# A nanobody against Fe2+ transport system protein A

## The starting design

The starting design is a nanobody (VHH) that brings all three of its complementarity-determining regions (CDRs) to bear on Fe2+ transport system protein A from Hydrogenophilus thermoluteolus. Every structure and outcome here is computed: predicted complexes and their scores stand in for measurements.

Target sequence: MIAVTQTHRSVEPSVEQTTQPLWQLAQGASAILAAIEGSDAERLRLLHLGFLPGRRVRMAHHRANHCVVQVGCSRYALAKAVADRIQVVILAGGNEERQ

Starting nanobody: QVQLVESGGGLVQAGGTLKLSCAASGSISNLFSMAWYRQAPGKQRELVASIYSAGVILYADSVKGRFTISKDNAENTLYLRMNSLKPEDTAVYYCKASVLGSHPLPGYWGQGTQVTVSS

Folding the sequences together gives this model.
């Protein structure tokens, strides 16, 4: 008898909107901006640039220590540390998803 | 803190139309997204369509062009207009809301409404 089990239901549905750091978004992929972590000053600066919850962000270029992302019509170069503090919800572009 | 009540399900012939509603109440000032999911017997719950607080709308490929999601912000009601229904659309349809908060974002579900499409 195989314990089919997956205790975690690895297919744990995306019942909660799981988020991940923007840095982990693959080049060419899009996601929805969910939250900005860090100091109030860092959050406010990104908000003023247009990083608002619910907006689409696209990873235009992914380099070793920085990335370029598109939000609206603008592109922004972000250090890895900044992109690590931005949480996004992945848009499932027809890849794996178990729901 | 968020309550969701779905309505509008029922039995319909293939090719027909239904409009689902989901009324949201409670602590809804920080909504991030609302969405429709569905679950057919023996299958996992799958995303059908979603709308995010900044207006981004997404559809599953299987419903694109046939279903339309919308939200009435004054009534805090999410809708799904389903046209050209197929037997494969038979499922319980669930409303989901996510709110801004900690990771993962807190989510709330309605009880579901049955949609049955006969051939």
């Amino acid at each position: 008898m195989i314990a089919v089990t997956q205790t975690h239901r690895s297919v744990e549905p995306s019942v909660e909107q799981t988020t991940q750091p923007l840095w982990q978004l693959a080049q060419g992929a899009s996601a929805i901006l969910a939250a900005i972590e860090g100091s109030d000053a860092e959050r406010l600066r990104l908000l003023h640039l247009g990083f608002l919850p619910g907006r689409r962000v696209r990873m235009a270029h992914h380099r070793a220590n920085h990335c370029v992302v598109q939000v609206g019509c603008s592109r922004y170069a972000l250090a890895k540390a900044v992109a690590d503090r931005i949480q996004v919800v992945i848009l499932a572009g027809g890849n794996e998803e178990r729901q | 803190q968020v309550q969701l009540v779905e309505s509008g399900g029922g039995l319909v012939q293939a090719g027909g139309t239904l409009k689902l509603s989901c009324a949201a109440s409670g602590s809804i000032s920080n909504l991030f997204s609302m969405a429709w999911y569905r679950q057919a017997p023996g299958k996992q719950r799958e995303l059908v369509a979603s709308i995010y607080s900044a207006g981004v709308i997404l559809y599953a490929d299987s419903v694109k062009g046939r279903f339309t999601i919308s939200k009435d912000n004054a009534e805090n009601t999410l809708y799904l207009r389903m046209n050209s229904l197929k037997p494969e659309d038979t499922a319980v349809y669930y409303c989901k809301a996510s709110v801004l908060g900690s990771h993962p974002l807190p989510g709330y579900w309605g009880q579901g409404t049955q949609v049955t499409v006969s051939s």

Numbering runs sequentially along each chain and follows no antibody scheme. Edits are always in the binder, and the residues they touch are the target's.

In CDR1, binder Phe32 sits on a largely nonpolar patch formed by target Ile32, Leu33, Ala34, Gly54 and Val89. CDR2 lies alongside, covering target Pro53 to Arg56 and reaching Leu91. CDR3 follows the target segment from Val15 to Thr19, making hydrogen bonds to its backbone.

## Around the nonpolar patch

Mutant 1 combines Tyr52Phe and Ala54Thr in CDR2 with Ser98Tyr in CDR3. Tyr52 rests on target Ile32, Ala54 lies against Gly54 and Arg55, and Ser98 grazes Gln17. Predicted binding is much weaker, and no reliable arrangement of the complex emerges. Extra bulk at 54 or 98 may crowd the interface, but the three effects cannot be separated.

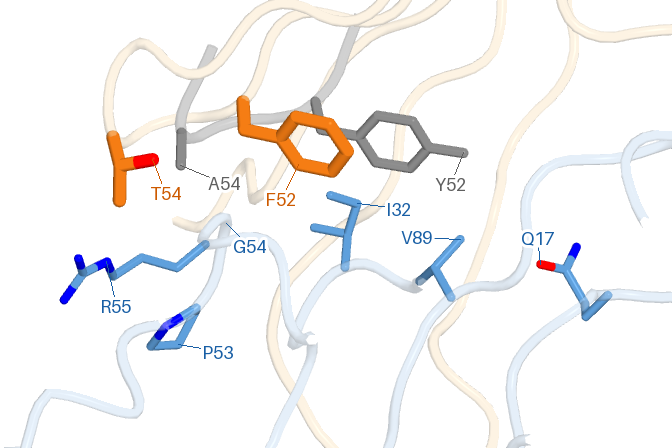
Tyr52Phe and Ala54Thr near target Ile32, Gly54 and Arg55, with old side chains in gray, new ones in orange and target residues in blue. The close-ups each come from a single predicted structure, whose polar contacts are dashed; the text counts only contacts that most of the models share.

Mutant 2, also made from the starting design, carries Phe32Leu, Leu58Glu and Leu105Lys. Phe32 covers the nonpolar patch, Leu58 in CDR2 touches target Leu91, and Leu105 in CDR3 meets Gln17 and hydrogen-bonds to it, backbone to backbone. The calculation strongly disfavors this mutant and cannot place it with confidence. Shrinking the side chain at 32 while charging two nonpolar positions plausibly sacrifices hydrophobic contact.

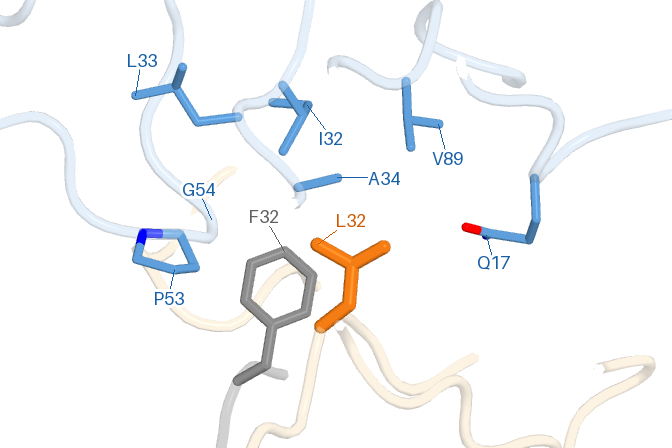
Phe32Leu beside target Ile32, Leu33, Ala34 and Val89.

## The edges of the site

Mutant 3 makes Leu58Asp, His103Arg and Pro106Tyr. Leu58 leans on target Leu91. In CDR3, His103 hydrogen-bonds to Thr19, while Pro106 has no lasting partner. The mutant is a better predicted binder and becomes the best design so far, with all three edits carried forward.

The nanobody settles into a new position. Asp58 touches target Leu91 and Ala92 and hydrogen-bonds to the backbone of Ala92 and Gly93. Arg103 forms a salt bridge with Glu37 and a hydrogen bond with Gln87, while Tyr106 finds no regular contact. The new polar links probably help, although no single edit can take the credit.

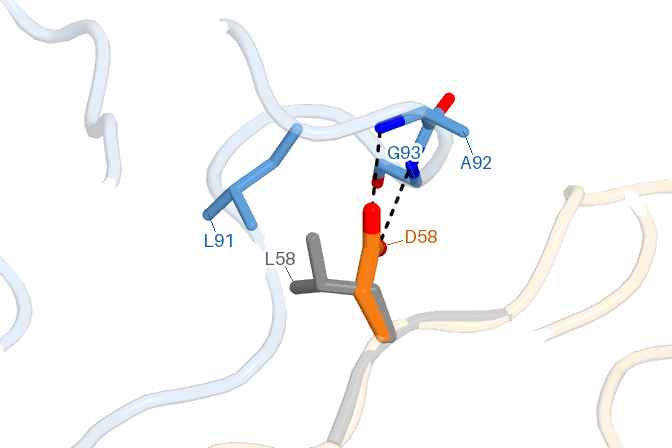
Leu58Asp near target Leu91, Ala92 and Gly93, with the old binder laid onto the new pose.

Mutant 4 introduces Phe32Asp, Ser53Phe and Arg103His. Phe32 now contacts target Ile32, Ala34 and Val89, Ser53 in CDR2 brushes Pro53 and Gly54, and Arg103 pairs with Glu37. The mutant is far inferior by the score, with no dependable binding geometry. A carboxylate is costly to bury on a nonpolar patch, and histidine is shorter than arginine and usually neutral, so either edit could be responsible.

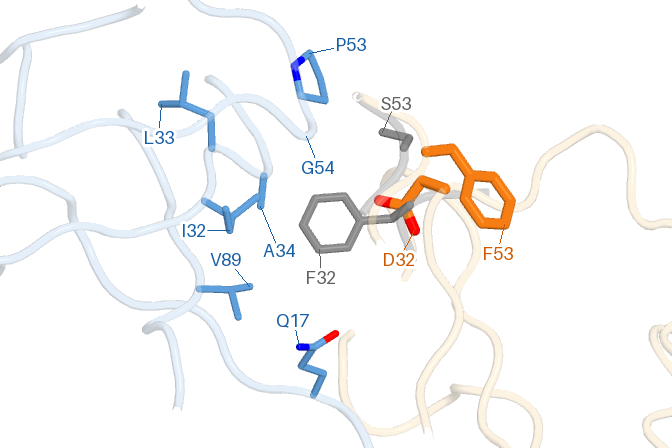
Phe32Asp and Ser53Phe near target Ile32, Ala34, Pro53 and Gly54.

Mutant 5 brings together Phe32Pro, Tyr106Leu and Tyr108Ala. Phe32 sits on the patch, while neither CDR3 tyrosine consistently touches the target. The edits are predicted to destabilize the complex severely, and its arrangement becomes uncertain. Suspicion falls on position 32, where proline removes the aromatic ring and constrains the backbone.

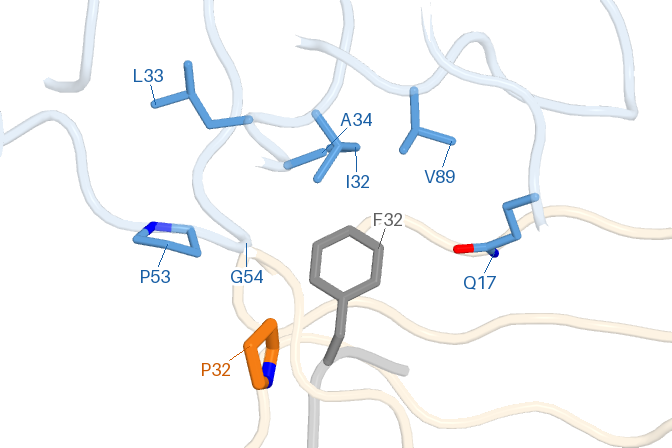
Phe32Pro beside target Ile32, Ala34 and Val89.

## CDR3 and the target's N-terminal segment

Mutant 6 has Lys96Glu, Leu105Lys and Tyr108His, all in CDR3. Lys96 lightly touches target Val15, Glu16 and Gln17, Leu105 now rests on Thr19, and Tyr108 has no regular partner. Predicted binding is weaker. In the altered pose, Glu96 is out of steady contact, Lys105 only grazes Gln17, and His108 skims Ile2. Repulsion between binder Glu96 and target Glu16 may contribute, as may the loss of the leucine's contact.

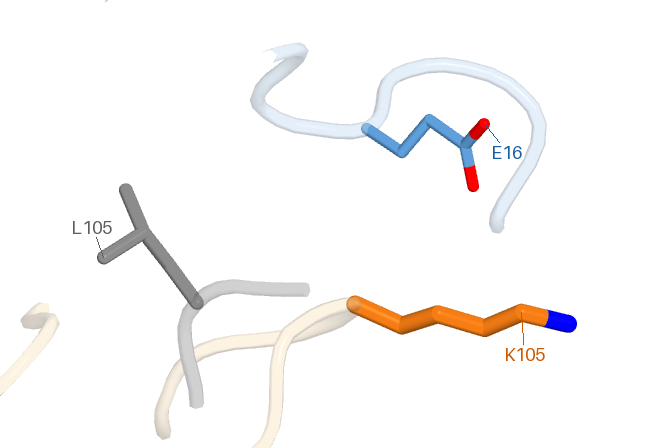
Leu105Lys near target Glu16, with the old binder laid onto the new pose.

Mutant 7 combines Ser53His, Lys96Ala and Gly107Ile. Ser53 and Lys96 make their light contacts, and Gly107 in CDR3 has no persistent one. This is a poorer predicted binder. The nanobody moves, and Ile107 gains a backbone hydrogen bond with target Val15 and a contact with Gln17. However, His53 stays peripheral and Ala96 has no steady partner. Binder Arg103 also loses its salt bridge, and binder Trp109 leaves Val15. These losses seem to outweigh the local gain.

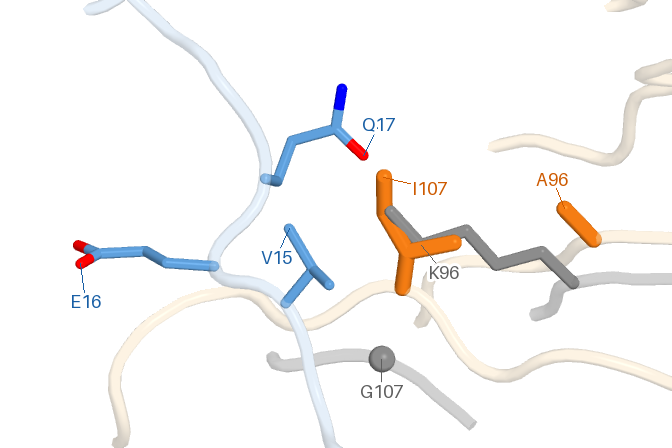
Gly107Ile and Lys96Ala along target Val15, Glu16 and Gln17.

Mutant 8 is the single edit Tyr106Trp, at a position without a stable target contact. The score is essentially unchanged, so Tyr106 stays. Although the binder repositions, tryptophan finds no lasting partner either, which probably explains why its larger ring adds nothing.

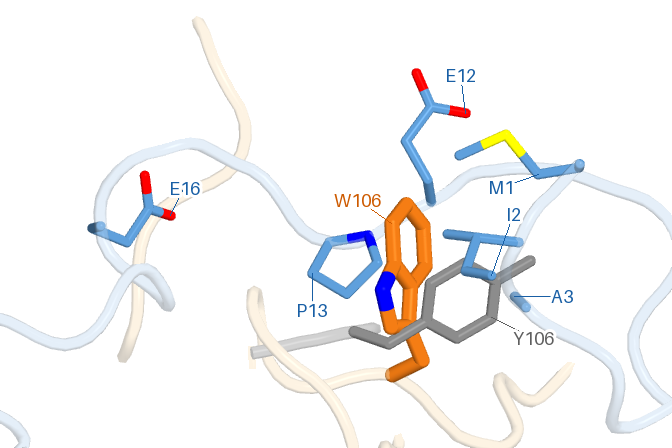
Tyr106Trp with target residues including Glu12, Pro13 and Glu16.

Mutant 9 makes only Arg103Lys, replacing the side chain that engages target Glu37 and Gln87. Predicted binding is about the same, and arginine is retained. From a somewhat different pose, lysine keeps the salt bridge and still touches Gln87, without the hydrogen bond. This suggests that a long, positively charged side chain matters more here than that particular bond.

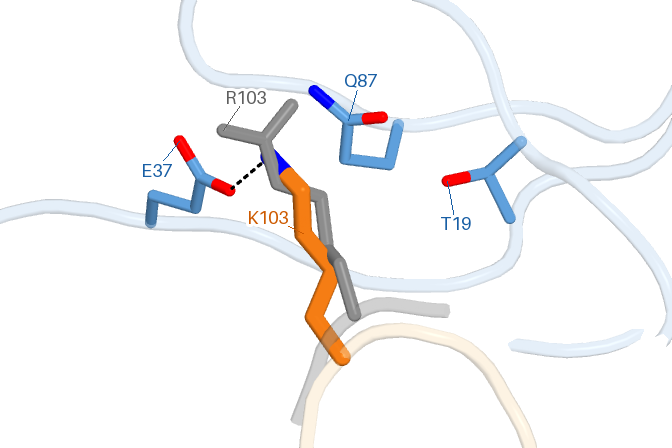
Arg103Lys with target Thr19, Glu37 and Gln87.

## The CDR2 and CDR3 loops

Mutant 10 contains Ser53Gly alone. The serine makes only glancing contact with target Pro53 and Gly54. The mutant is far inferior by the score. Glycine still brushes Gly54, and binder Trp109 loses target Val15, but such small contact changes hardly explain so large an effect. Glycine's flexibility may leave CDR2 less well organized.

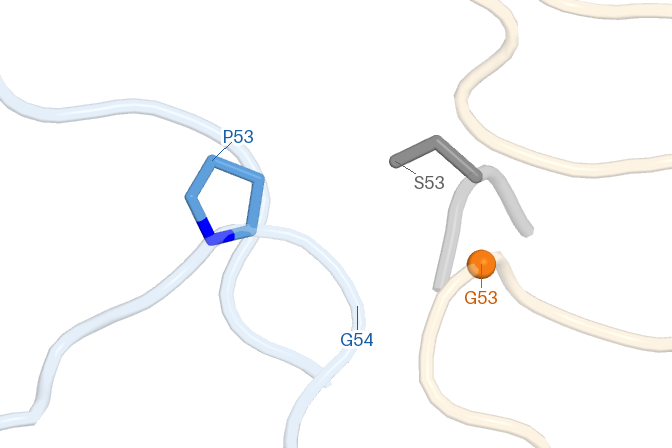
Ser53Gly next to target Pro53 and Gly54.

Mutant 11 makes Tyr106Met, exchanging a ring with no regular partner for a flexible chain. The calculation shows no real preference, and tyrosine stays. Methionine makes no steady contact either, so position 106 appears tolerant in this design.

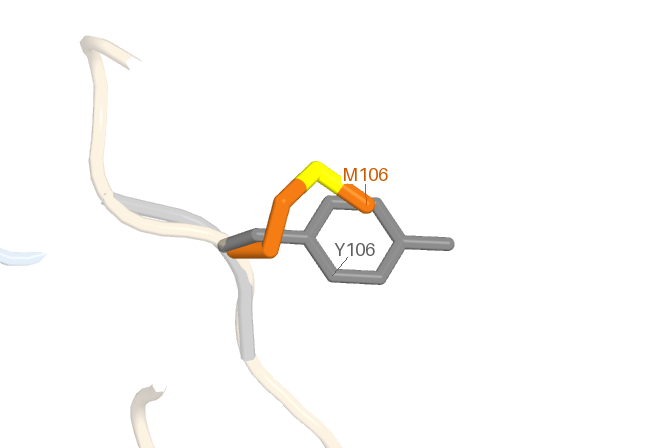
Tyr106Met, with the old binder laid onto the new pose and no target residue near enough to draw.

Mutant 12 carries Ser53Pro, Leu105Tyr and Tyr106Arg. Ser53 skims target Pro53 and Gly54, Leu105 lies on Thr19, and Tyr106 is unengaged. Predicted binding is far weaker, leaving no trustworthy complex to inspect. Proline could distort CDR2, and tyrosine could be too bulky at 105.

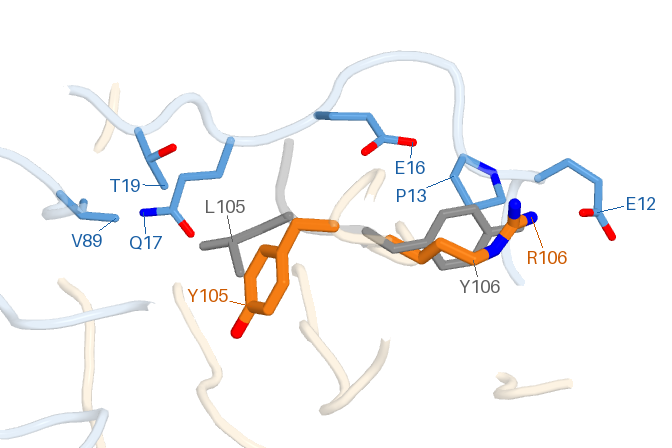
Leu105Tyr and Tyr106Arg near target Pro13, Glu16, Gln17 and Thr19.

Mutant 13 changes CDR3 with Pro104Ala, Leu105Tyr and Tyr108Phe. Pro104 touches target Glu16, Leu105 touches Thr19, and Tyr108 has no consistent contact. The calculation heavily disfavors the combination. In the rearranged complex, Tyr105 keeps Thr19 and forms a backbone hydrogen bond with Glu16, and Phe108 reaches Pro13. Yet Ala104 has no steady partner, and binder Arg103 separates from target Glu37. Reshaping the loop may have pulled that salt bridge apart.

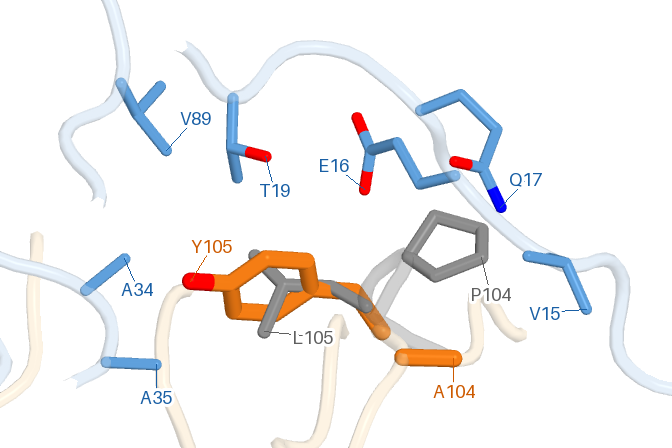
Leu105Tyr and Pro104Ala near target Glu16, Gln17 and Thr19.

## The nonpolar patch and its rim

Mutant 14 isolates Tyr52Phe, removing the hydroxyl from the ring that rests on target Ile32. Predicted binding holds level, and tyrosine is kept. As the binder adjusts, Phe52 retains Ile32 and adds Leu91, while binder Trp109 loses target Val15. The hydroxyl appears dispensable. This points toward the other two edits in mutant 1, although that mutant had a different parent.

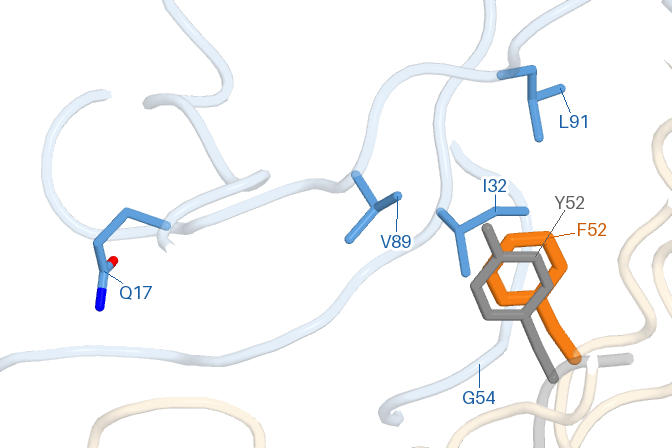
Tyr52Phe with target Ile32, Gly54, Val89 and Leu91.

Mutant 15 combines Phe32Tyr, Tyr59Phe and Leu100Trp. Phe32 occupies the patch, Tyr59 in CDR2 shares a backbone hydrogen bond with target Gly93, and Leu100 in CDR3 touches Pro53. The mutant is a much poorer predicted binder and cannot be reliably positioned. A buried hydroxyl at 32 or a crowded ring at 100 is a likelier cause than the edit at 59, since phenylalanine has the same backbone groups as tyrosine.

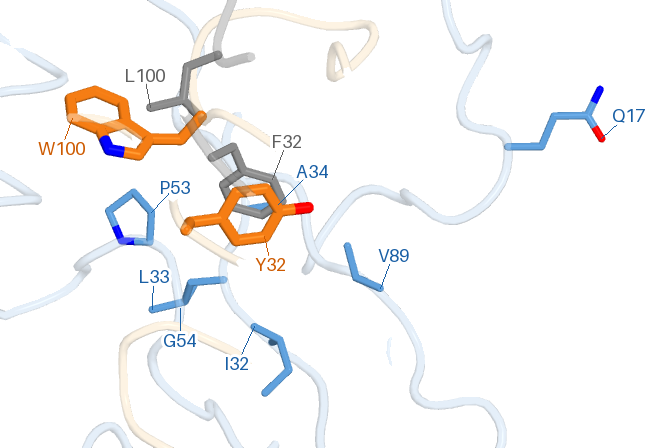
Phe32Tyr and Leu100Trp near target Ile32, Ala34, Pro53 and Val89.

Mutant 16 makes Ile28Leu, Ser53Ile and Pro104Arg. Ile28 in CDR1 has no regular target contact, Ser53 brushes Pro53 and Gly54, and Pro104 rests on Glu16. The edits are predicted to stabilize the complex, and all three pass into the new best design so far.

Leu28 remains unengaged, but Ile53 now lies against target Pro53 and Arg104 against Val15. The whole nanobody shifts: its Tyr52 reaches Leu91, Leu100 reaches Ala34, and Arg103 gains a backbone hydrogen bond with Thr19. Asp58 gives up its contacts with Leu91 and Ala92. Isoleucine is a natural partner for proline's nonpolar ring, though the gain belongs to the set.

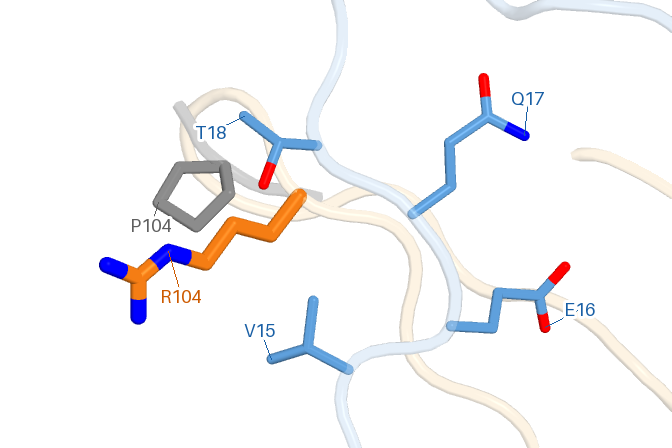
Pro104Arg beside target Val15, Glu16, Gln17 and Thr18.

Mutant 17 is the single CDR2 edit Val56Thr, where valine touches target Ile32 and Arg56. It is superior by the score and becomes the best design so far. Threonine keeps the Arg56 contact and hydrogen-bonds to the backbone of target Gly54. Binder Phe32 and Tyr52 also gain contact with Gly54, and Lys96 with Glu16, while Tyr52 leaves Leu91. Threonine has nearly valine's shape, so the likely benefit is a hydroxyl that satisfies a backbone group without adding bulk.

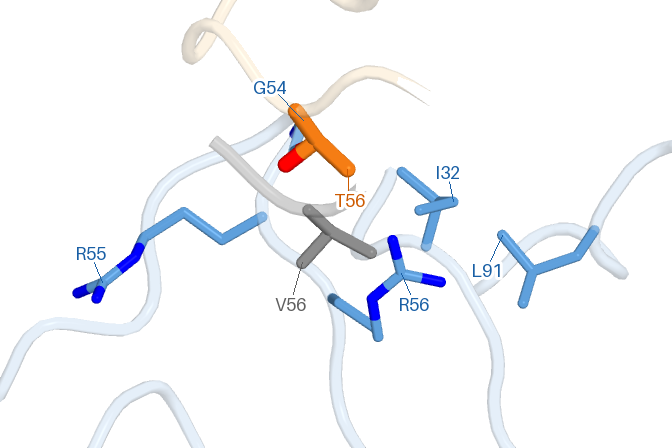
Val56Thr with target Ile32, Gly54, Arg55 and Arg56.

Mutant 18 introduces Phe32His, Ile53Trp and Tyr108Val. Phe32 spans the full patch, Ile53 rests on target Pro53, and Tyr108 now touches Pro13. Predicted binding is much weaker. His32 makes a hydrogen bond to the backbone of Leu33 in place of the broad nonpolar contact, Trp53 only grazes Pro53, and Val108 loses Pro13. Binder Ala54 gains a backbone hydrogen bond with target Pro53, but framework Leu47 leaves Ala92 and Lys96 leaves Glu16. The new hydrogen bonds apparently cannot make up for the lost packing.

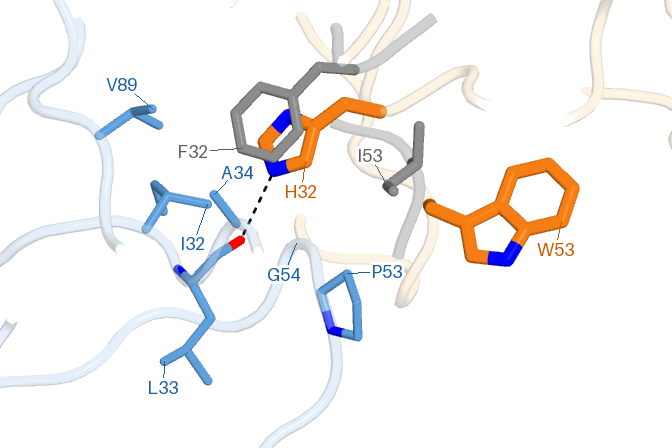
Phe32His and Ile53Trp near target Ile32, Leu33, Ala34 and Pro53.

## The whole interface

The best design overall is mutant 17, which carries Ile28Leu, Ser53Ile, Val56Thr, Leu58Asp, His103Arg, Pro104Arg and Pro106Tyr. It is a far better predicted binder than the starting design, and its modelled interface is moderately confident.

Final nanobody: QVQLVESGGGLVQAGGTLKLSCAASGSLSNLFSMAWYRQAPGKQRELVASIYIAGTIDYADSVKGRFTISKDNAENTLYLRMNSLKPEDTAVYYCKASVLGSRRLYGYWGQGTQVTVSS

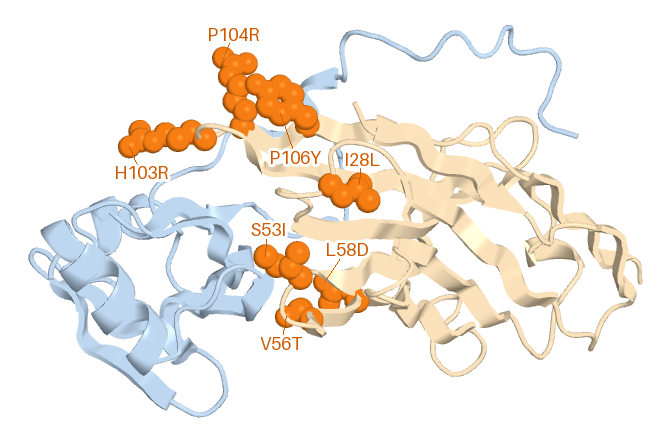
The final complex, with the target in pale blue, the binder in pale orange and side chains that differ from the start as orange spheres.

The predictions favor phenylalanine at binder position 32, covering the target's nonpolar patch. Every mutant that replaces it fares far worse, although each also carries other edits. Beside it, CDR2 does well with an aromatic ring at 52, isoleucine at 53 against target Pro53, and threonine at 56 bonding to the backbone of Gly54. The small Ala54 lies close against target Gly54 and Arg55.

In CDR3, the predictions favor positive charges opposite the target's glutamates: arginine or lysine at 103 for Glu37, and Lys96 for Glu16, which also takes a hydrogen bond from binder Ser98. Binder Arg103, Leu105 and Gly107 make backbone hydrogen bonds along target Ser14 to Thr19. Leu100 covers target Ala34, and Tyr106 and Tyr108 meet Pro13. Position 106 tolerates other large side chains, at least in the earlier design where it lacks a partner.

The clearest thing to avoid is glycine at 53. On evidence from combined edits, the predictions also disfavor proline or aromatic rings at 53, lysine or tyrosine at 105, removal of the positive charge at 96, and loop changes that break the salt bridge to target Glu37.